The binder covered a surface made mostly of loops on a putative phosphoglycerate mutase from Actinomycetes. One stretch of that surface presented a tyrosine among prolines and glycines, with an aspartate nearby, while an adjoining patch offered leucines and an arginine.

Target sequence: MRLLLLRHGQTPSNVGGILDAAYPGPGLTDLGHAQARAVPDALAGEDIAGIHVSRLLRTHETAAPLAAARGISPRLTEGIEEIRAGELQGRQDADAVRAYQGMHHRWSAGEFDDGVPGGESGQQFWDRWTAALRHISGLYAEGASVVVVSHGAAIRTFAAVAGGLGAASLAERPLFNTGLVTVVGSVESGWSVEDWEASPVGGEHLLSGTKHDVTADDRAEARA

The starting design was a helical minibinder of 63 residues: ETRDEKAMKDPKLLVEAMVEYAEKRGGSLESYRNMPRNEINKYELSEEEKEFFREALKILEKL

This is the structural model for those sequences.
């Protein structure tokens, strides 16, 4: 099957460079809504069998234009939430950002026992993500294409591990708001990266200039 | 225990977090009312978990 892993649209936390993984999370900015409204046309060539969203508000708002255009009700799906920030939640300082991003790099290198205090380990992240993909796969035919609206760090980390890209590729592979990573395969065969569209699928005019979106680009630094 | 962990144990604290998100970080209060409704309809939740979200929804609907 094909999984269209869509990062949610821009939120105020992305603009501010704030680590925000808590439930229910922020909604979209005006730019975030513009990004979401452009998704239906950008995916017009895709035969979409289903749409999945996490429990975080920003994924629901991002999915809404596509859901309306296709007449598909999004399915609330456990396990596709952003990587938990634990005690780093709400921080935007450089030390917090380095700790959060460094954790994902170590997971991508196979160091799955690591985690931030109050957060999750790489193994817990991997187990919940792969369980979610197993659930999703059971709902559709083997050749189906399914949109999964999820989060920047979660999508990038999953795709890097599944694609065998390693920690170095995370530094070179941003995923901006409404960027899209397409993976193909199955639970049994594993997943491979077919395409990685880092920019908003609606066009580069929807790209924000902010350097402080800490889940989009590991080269970005938080402002003090 | 983090603030967000406390909010998931007390419907009043969860609603306060939602109001803060609506005022400071985007989203409308109407959008946040839908979030507990979505959770209650999820088949995996225990009756205790559903009741937590029903109480949060009652508080939100008075705002």

All structures and effects on binding described here were computed predictions, and none was measured. Each variant was made from, and compared with, the best design up to that point, called the parent.

## Variant 1: Tyr21Ser and Glu39Tyr

In binder helix 2, Tyr21 hydrogen-bonded to target Asp20 and lay across Pro24, Gly25 and Pro26. In helix 3, Glu39 touched target Tyr23 and formed a salt bridge with Arg55. The binder with both substitutions was a weaker predicted hit than the parent, which was kept. Tyr39 reached target His60 and Leu76, but Ser21 only grazed the loop, so losing the ring may have outweighed the gains.

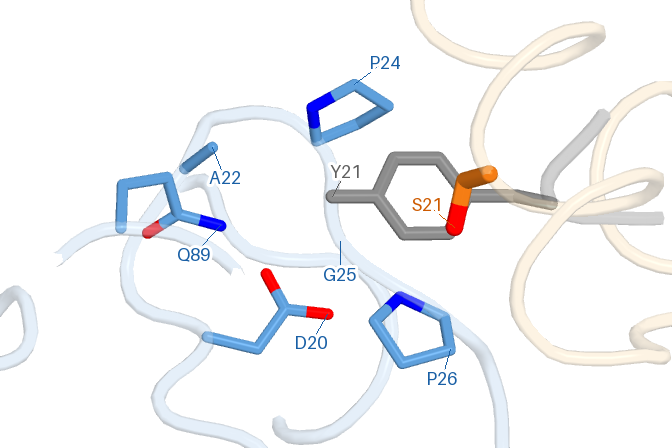
Tyr21Ser, with the old side chain gray, the new one orange, and target residues including Asp20, Pro24 and Pro26 blue. In every panel, a dashed line is a polar contact in that particular model; the text goes by what most predictions agree on, which may be fewer bonds.

## Variant 2: Met8Tyr and Tyr43Phe

Met8, in binder helix 1, rested on target Tyr23, while the binder's loop residue Tyr43 had no lasting contact. With these substitutions, the binder was predicted to bind more tightly, and it became the parent. Tyr8 touched target Tyr23 and Arg55, and Phe43 settled against target Val53, His60 and Pro74. Both rings plausibly buried more surface, though this comparison could not divide the credit.

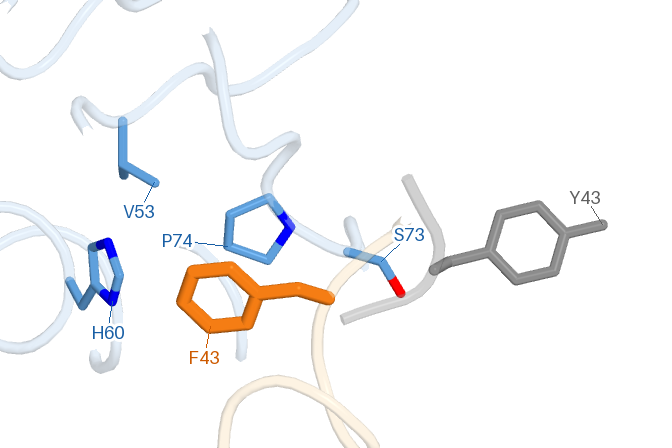
Tyr43Phe beside target Val53, His60 and Pro74.

## Variant 3: Leu45Trp and Phe52Leu

The binder's loop residue Leu45 lay against target Leu76, and Phe52 in helix 4 brushed target Tyr23. Following these substitutions, predicted binding was far weaker, and both were dropped. The binder could not be placed reliably. Tryptophan may have been too bulky, or the smaller Leu52 may have loosened the fold.

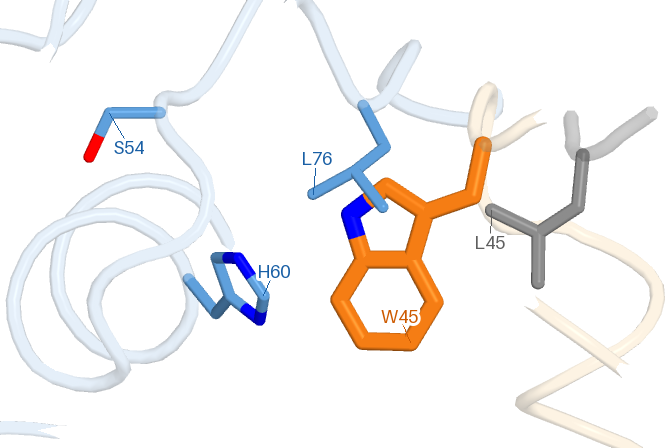
Leu45Trp near target His60 and Leu76.

## Variant 4: Tyr8Leu and Tyr21Phe

Binder Tyr8 contacted target Tyr23 and Arg55, while Tyr21 hydrogen-bonded to target Asp20 and the Ala22 backbone. The computed outcome was a greatly destabilized complex, so the parent stayed. No dependable arrangement emerged. Phenylalanine lacks a hydrogen-bonding hydroxyl and leucine lacks a broad aromatic face, and either loss could have mattered.

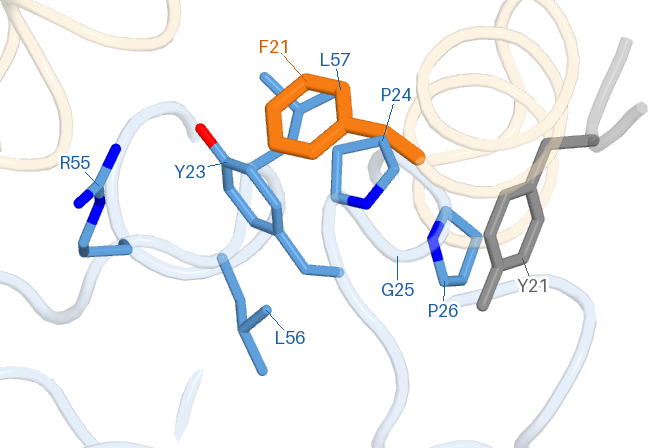
Tyr21Phe with target Pro24, Gly25 and Pro26.

## Variant 5: Ala17Lys and Glu44Leu

Ala17, in binder helix 2, skimmed target Tyr23 and Pro24. The binder's loop residue Glu44 touched target Ser73, shared a backbone hydrogen bond with Pro74 and formed a salt bridge with Arg75. This variant's predicted binding fell far short of the parent's, and it was discarded. Its placement was uncertain, perhaps because lysine crowded the interface or leucine gave up the charge pairing.

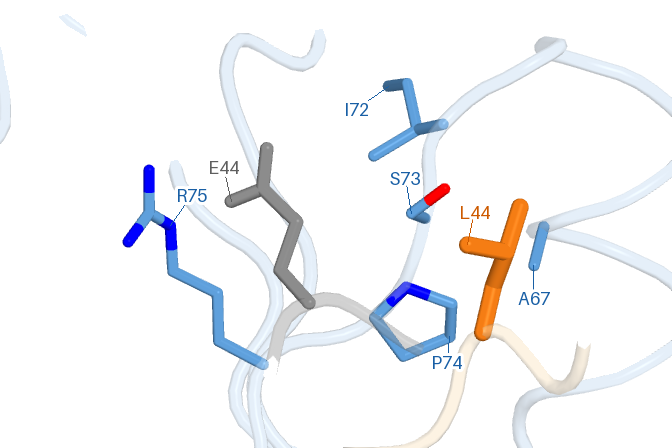
Glu44Leu beside target Ser73, Pro74 and Arg75.

## Variant 6: Ser31Lys

Ser31, in binder helix 3, made no consistent contact with the target. The binder with Ser31Lys was a much weaker predicted hit and was set aside. It had no clear binding mode, and the parent's contacts did not explain the loss.

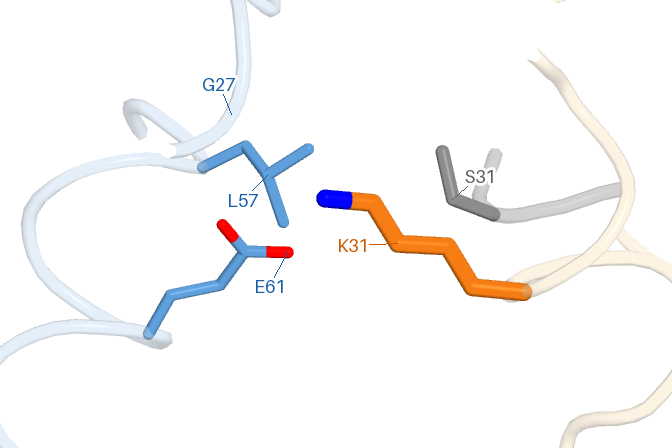
Ser31Lys near target Gly27, Leu57 and Glu61.

## Variant 7: Tyr8Glu and Phe43Tyr

Binder Tyr8 leaned on target Tyr23 and Arg55, and Phe43 on target Val53, His60 and Pro74. With both replaced, the binder was expected to bind far less tightly, so neither substitution was kept. Its position was unresolved. Both changes added polarity where burial probably favored a less polar surface.

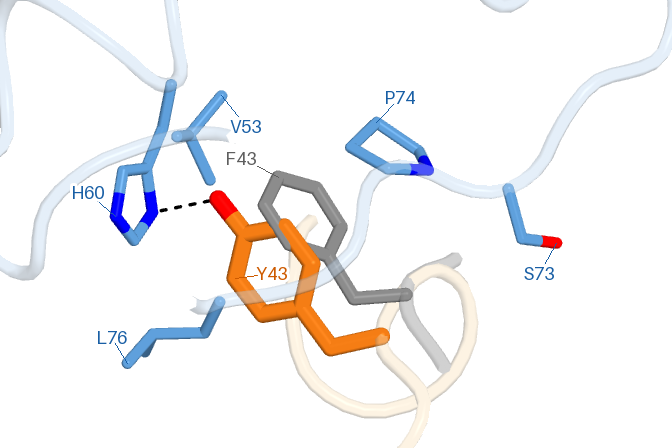
Phe43Tyr among target Val53, His60, Pro74 and Leu76.

## Variant 8: Asp4Tyr and Tyr21Lys

Asp4, in binder helix 1, touched target Ala22 and hydrogen-bonded to the Tyr23 backbone. Binder Tyr21 gripped the same loop. Following these substitutions, modelled binding was much weaker, and the parent remained. No trustworthy contacts could be assigned. Flexible lysine was probably a poor replacement for the ring, although losing Asp4 could also have hurt.

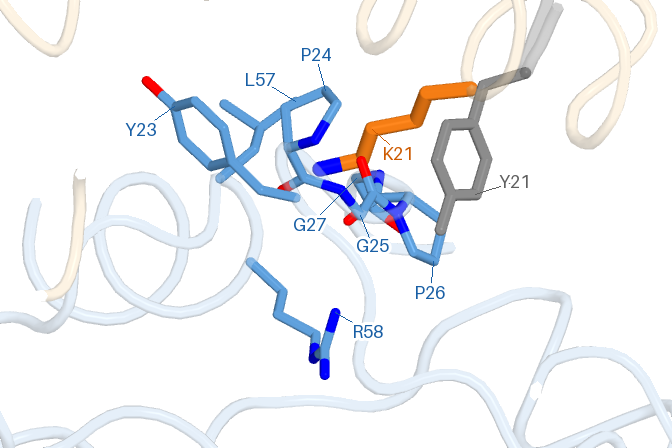
Tyr21Lys with target Pro24, Gly25 and Pro26.

## Variant 9: Tyr8Asp

Binder Tyr8, which lay against target Tyr23 and Arg55, was changed alone. The predicted outcome was severe destabilization of the complex, and the variant was rejected. Although it yielded no reliable geometry, the result suggested that a short, charged side chain could not replace the ring's packing, even with an arginine nearby.

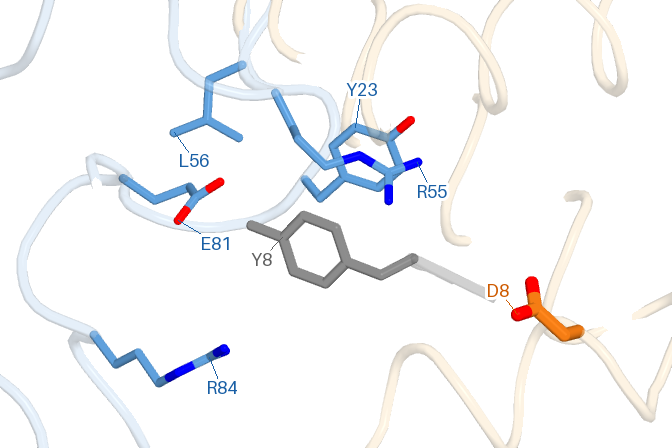
Tyr8Asp near target Tyr23, Arg55 and Arg84.

## Variant 10: Glu44Asp

Binder Glu44 paired with target Arg75 and bonded to the Pro74 backbone. The Glu44Asp variant greatly underperformed the parent in predicted binding and was dropped. Its docking was uncertain. Aspartate keeps the charge but is one methylene shorter, so reach or loop conformation probably mattered more than charge alone.

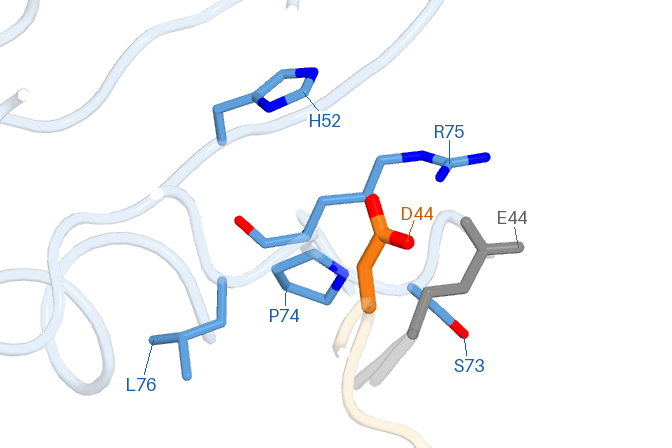
Glu44Asp beside target Pro74 and Arg75.

## Variant 11: Phe43Tyr

Binder Phe43 nestled against target Val53, His60 and Pro74. The binder with tyrosine restored here was a far weaker predicted hit, so phenylalanine stayed. Tyr43 still met target His60 and Pro74 but lost Val53, while binder Glu5 gained contact with target Arg84. The hydroxyl was probably costly to bury beside valine. This single reversion also showed that Phe43 contributed to the gain in variant 2.

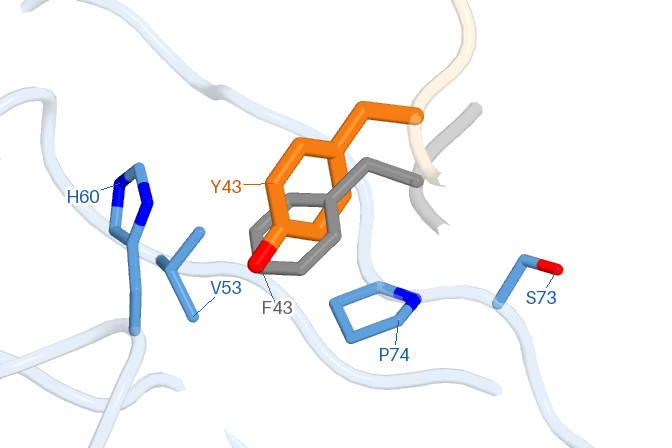
Phe43Tyr with target Val53, His60 and Pro74.

## Variant 12: Tyr8Met and Glu39Pro

In the parent, Tyr8 touched target Tyr23 and Arg55, and Glu39 hydrogen-bonded to target His60. With these substitutions, the binder was predicted to hold the target much less tightly, and both were discarded. No convincing complex was found. Proline may have distorted helix 3, while methionine gave up the ring at position 8.

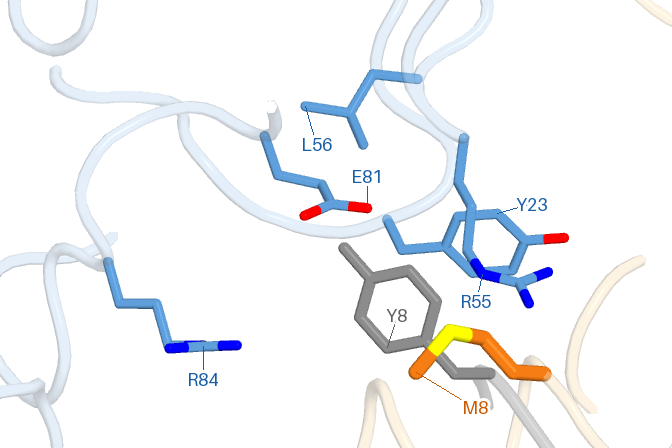
Tyr8Met near target Tyr23 and Arg55.

## Variant 13: Glu5Asp and Arg25Asp

Glu5, in binder helix 1, only just reached target Arg84, and the binder's loop residue Arg25 rested on target Ile18. Following the substitutions, computed binding was far weaker, and the parent was retained. Asp5 formed a salt bridge with target Arg84, and Asp25 touched target Pro12. Repulsion between Asp25 and target Asp20 may have outweighed the new pairing.

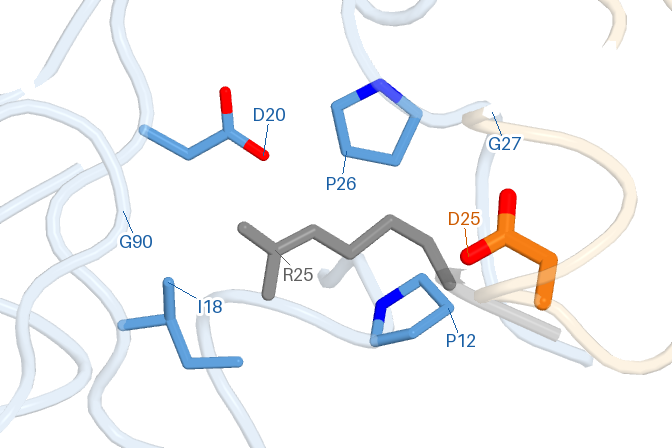
Arg25Asp among target Pro12, Ile18 and Asp20.

## Variant 14: Tyr32Asn and Phe43Asp

Tyr32, in binder helix 3, contacted target Pro24 and Leu57 and hydrogen-bonded to the Gly25 backbone. Binder Phe43 covered the patch around target Val53. The pair was predicted to destabilize the complex greatly and was not kept. The binder found no definite position, plausibly because small polar residues could not fill the space left by the rings.

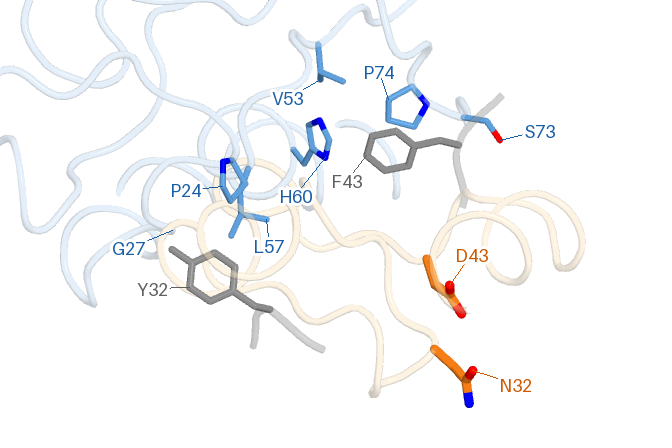
Tyr32Asn and Phe43Asp with target Pro24, Val53, Leu57 and His60.

## Variant 15: Glu44Tyr

Binder Glu44 met target Ser73, the Pro74 backbone and the charge of Arg75. The Glu44Tyr variant outperformed the parent in predicted binding and replaced it. Tyr44 lay along target Arg75 and hydrogen-bonded to the backbone of Pro74 and Arg75. Among other shifts, binder Arg25 gained a hydrogen bond to target Ser13, and Phe43 lost target Val53. The salt bridge thus seemed dispensable when a long side chain supplied packing and polar contacts.

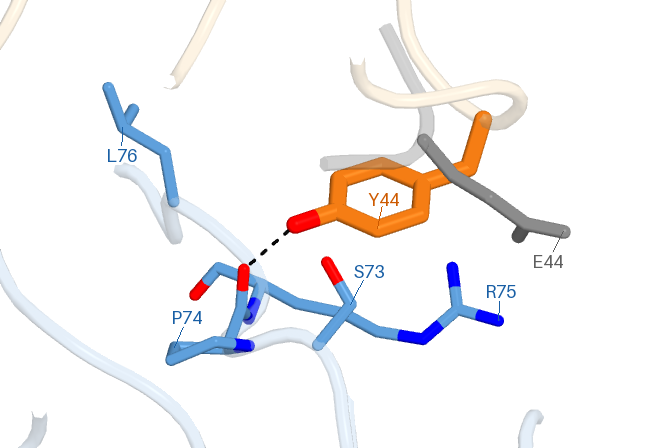
Glu44Tyr beside target Pro74 and Arg75.

## Variant 16: Ser31Lys

In the new parent, Ser31 lightly brushed target Leu57 and Glu61. The binder with lysine here was a much weaker predicted hit and was rejected. As in variant 6, its placement was unreliable. The position may have needed a small residue, though the contacts gave no clear reason.

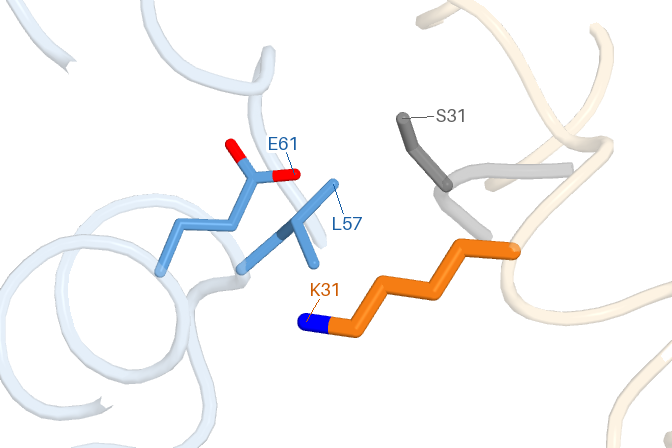
Ser31Lys near target Leu57 and Glu61.

## Variant 17: Ala56Val

Ala56, in binder helix 4, had no persistent partner on the target. With Ala56Val, the binder was expected to bind far less tightly, so alanine stayed. The complex was poorly defined, and interface contacts offered no explanation. Branched valine may have disturbed the binder's own helix packing.

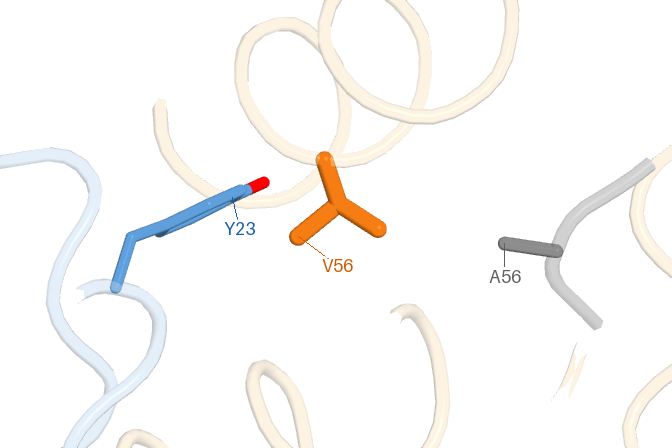
Ala56Val shown with target Tyr23.

## Variant 18: Glu39Leu and Tyr44Glu

Binder Glu39 now touched target Leu76, while Tyr44 engaged target Pro74 and Arg75. Following these substitutions, the binder was predicted to bind more strongly, and both were kept. Leu39 pressed against target His60, and Glu44 recovered its salt bridge with target Arg75. Binder Phe43 regained target Val53 and His60, and Met35 shifted from target His60 back to Pro24. Leucine probably suited this partly nonpolar patch better than a charged residue did.

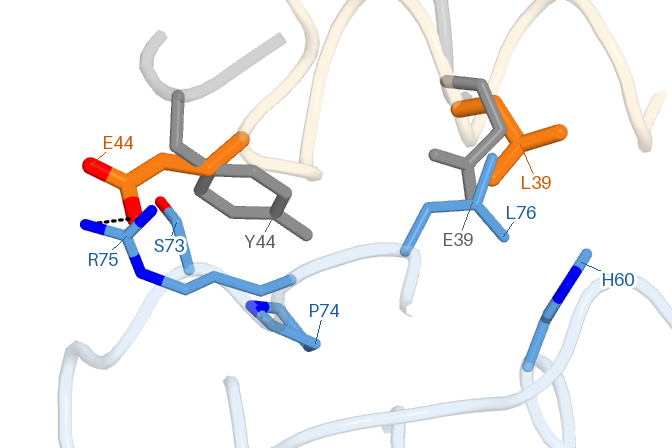
Glu39Leu and Tyr44Glu with target His60, Pro74, Arg75 and Leu76.

## What the predictions favored

Variant 18 was the best design overall, with a confidently modelled interface and far better predicted binding than the start. It carried Met8Tyr, Glu39Leu and Tyr43Phe. Only Leu39 distinguished it from variant 2, which indirectly supported that substitution.

Final sequence: ETRDEKAYKDPKLLVEAMVEYAEKRGGSLESYRNMPRNLINKFELSEEEKEFFREALKILEKL

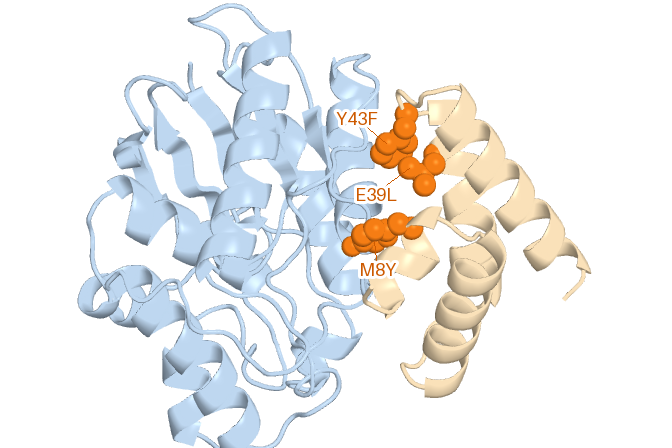
The final complex, with the target pale blue, the binder pale orange and side chains that differ from the start as orange spheres.

The predictions favored aromatic rings around the target loop from Asp20 to Pro26. Binder Tyr8 covered target Tyr23, while binder Tyr21 and Tyr32 combined packing with hydrogen bonds, although neither of those two was changed alone. In the final binder, Arg25 paired with target Asp20, and Glu5 with target Arg84.

On the adjoining patch, the predictions favored nonpolar side chains: phenylalanine at binder position 43 against target Val53, His60 and Pro74, and leucine at 39 against His60. Position 44 did best with a long side chain able to make polar contacts, either glutamate or tyrosine, beside target Arg75.

The clearest things to avoid in the binder were aspartate at 8 or 44, a ring hydroxyl at 43, lysine at 31 and valine at 56. The last two showed that residues with little or no target contact could still matter greatly to predicted binding.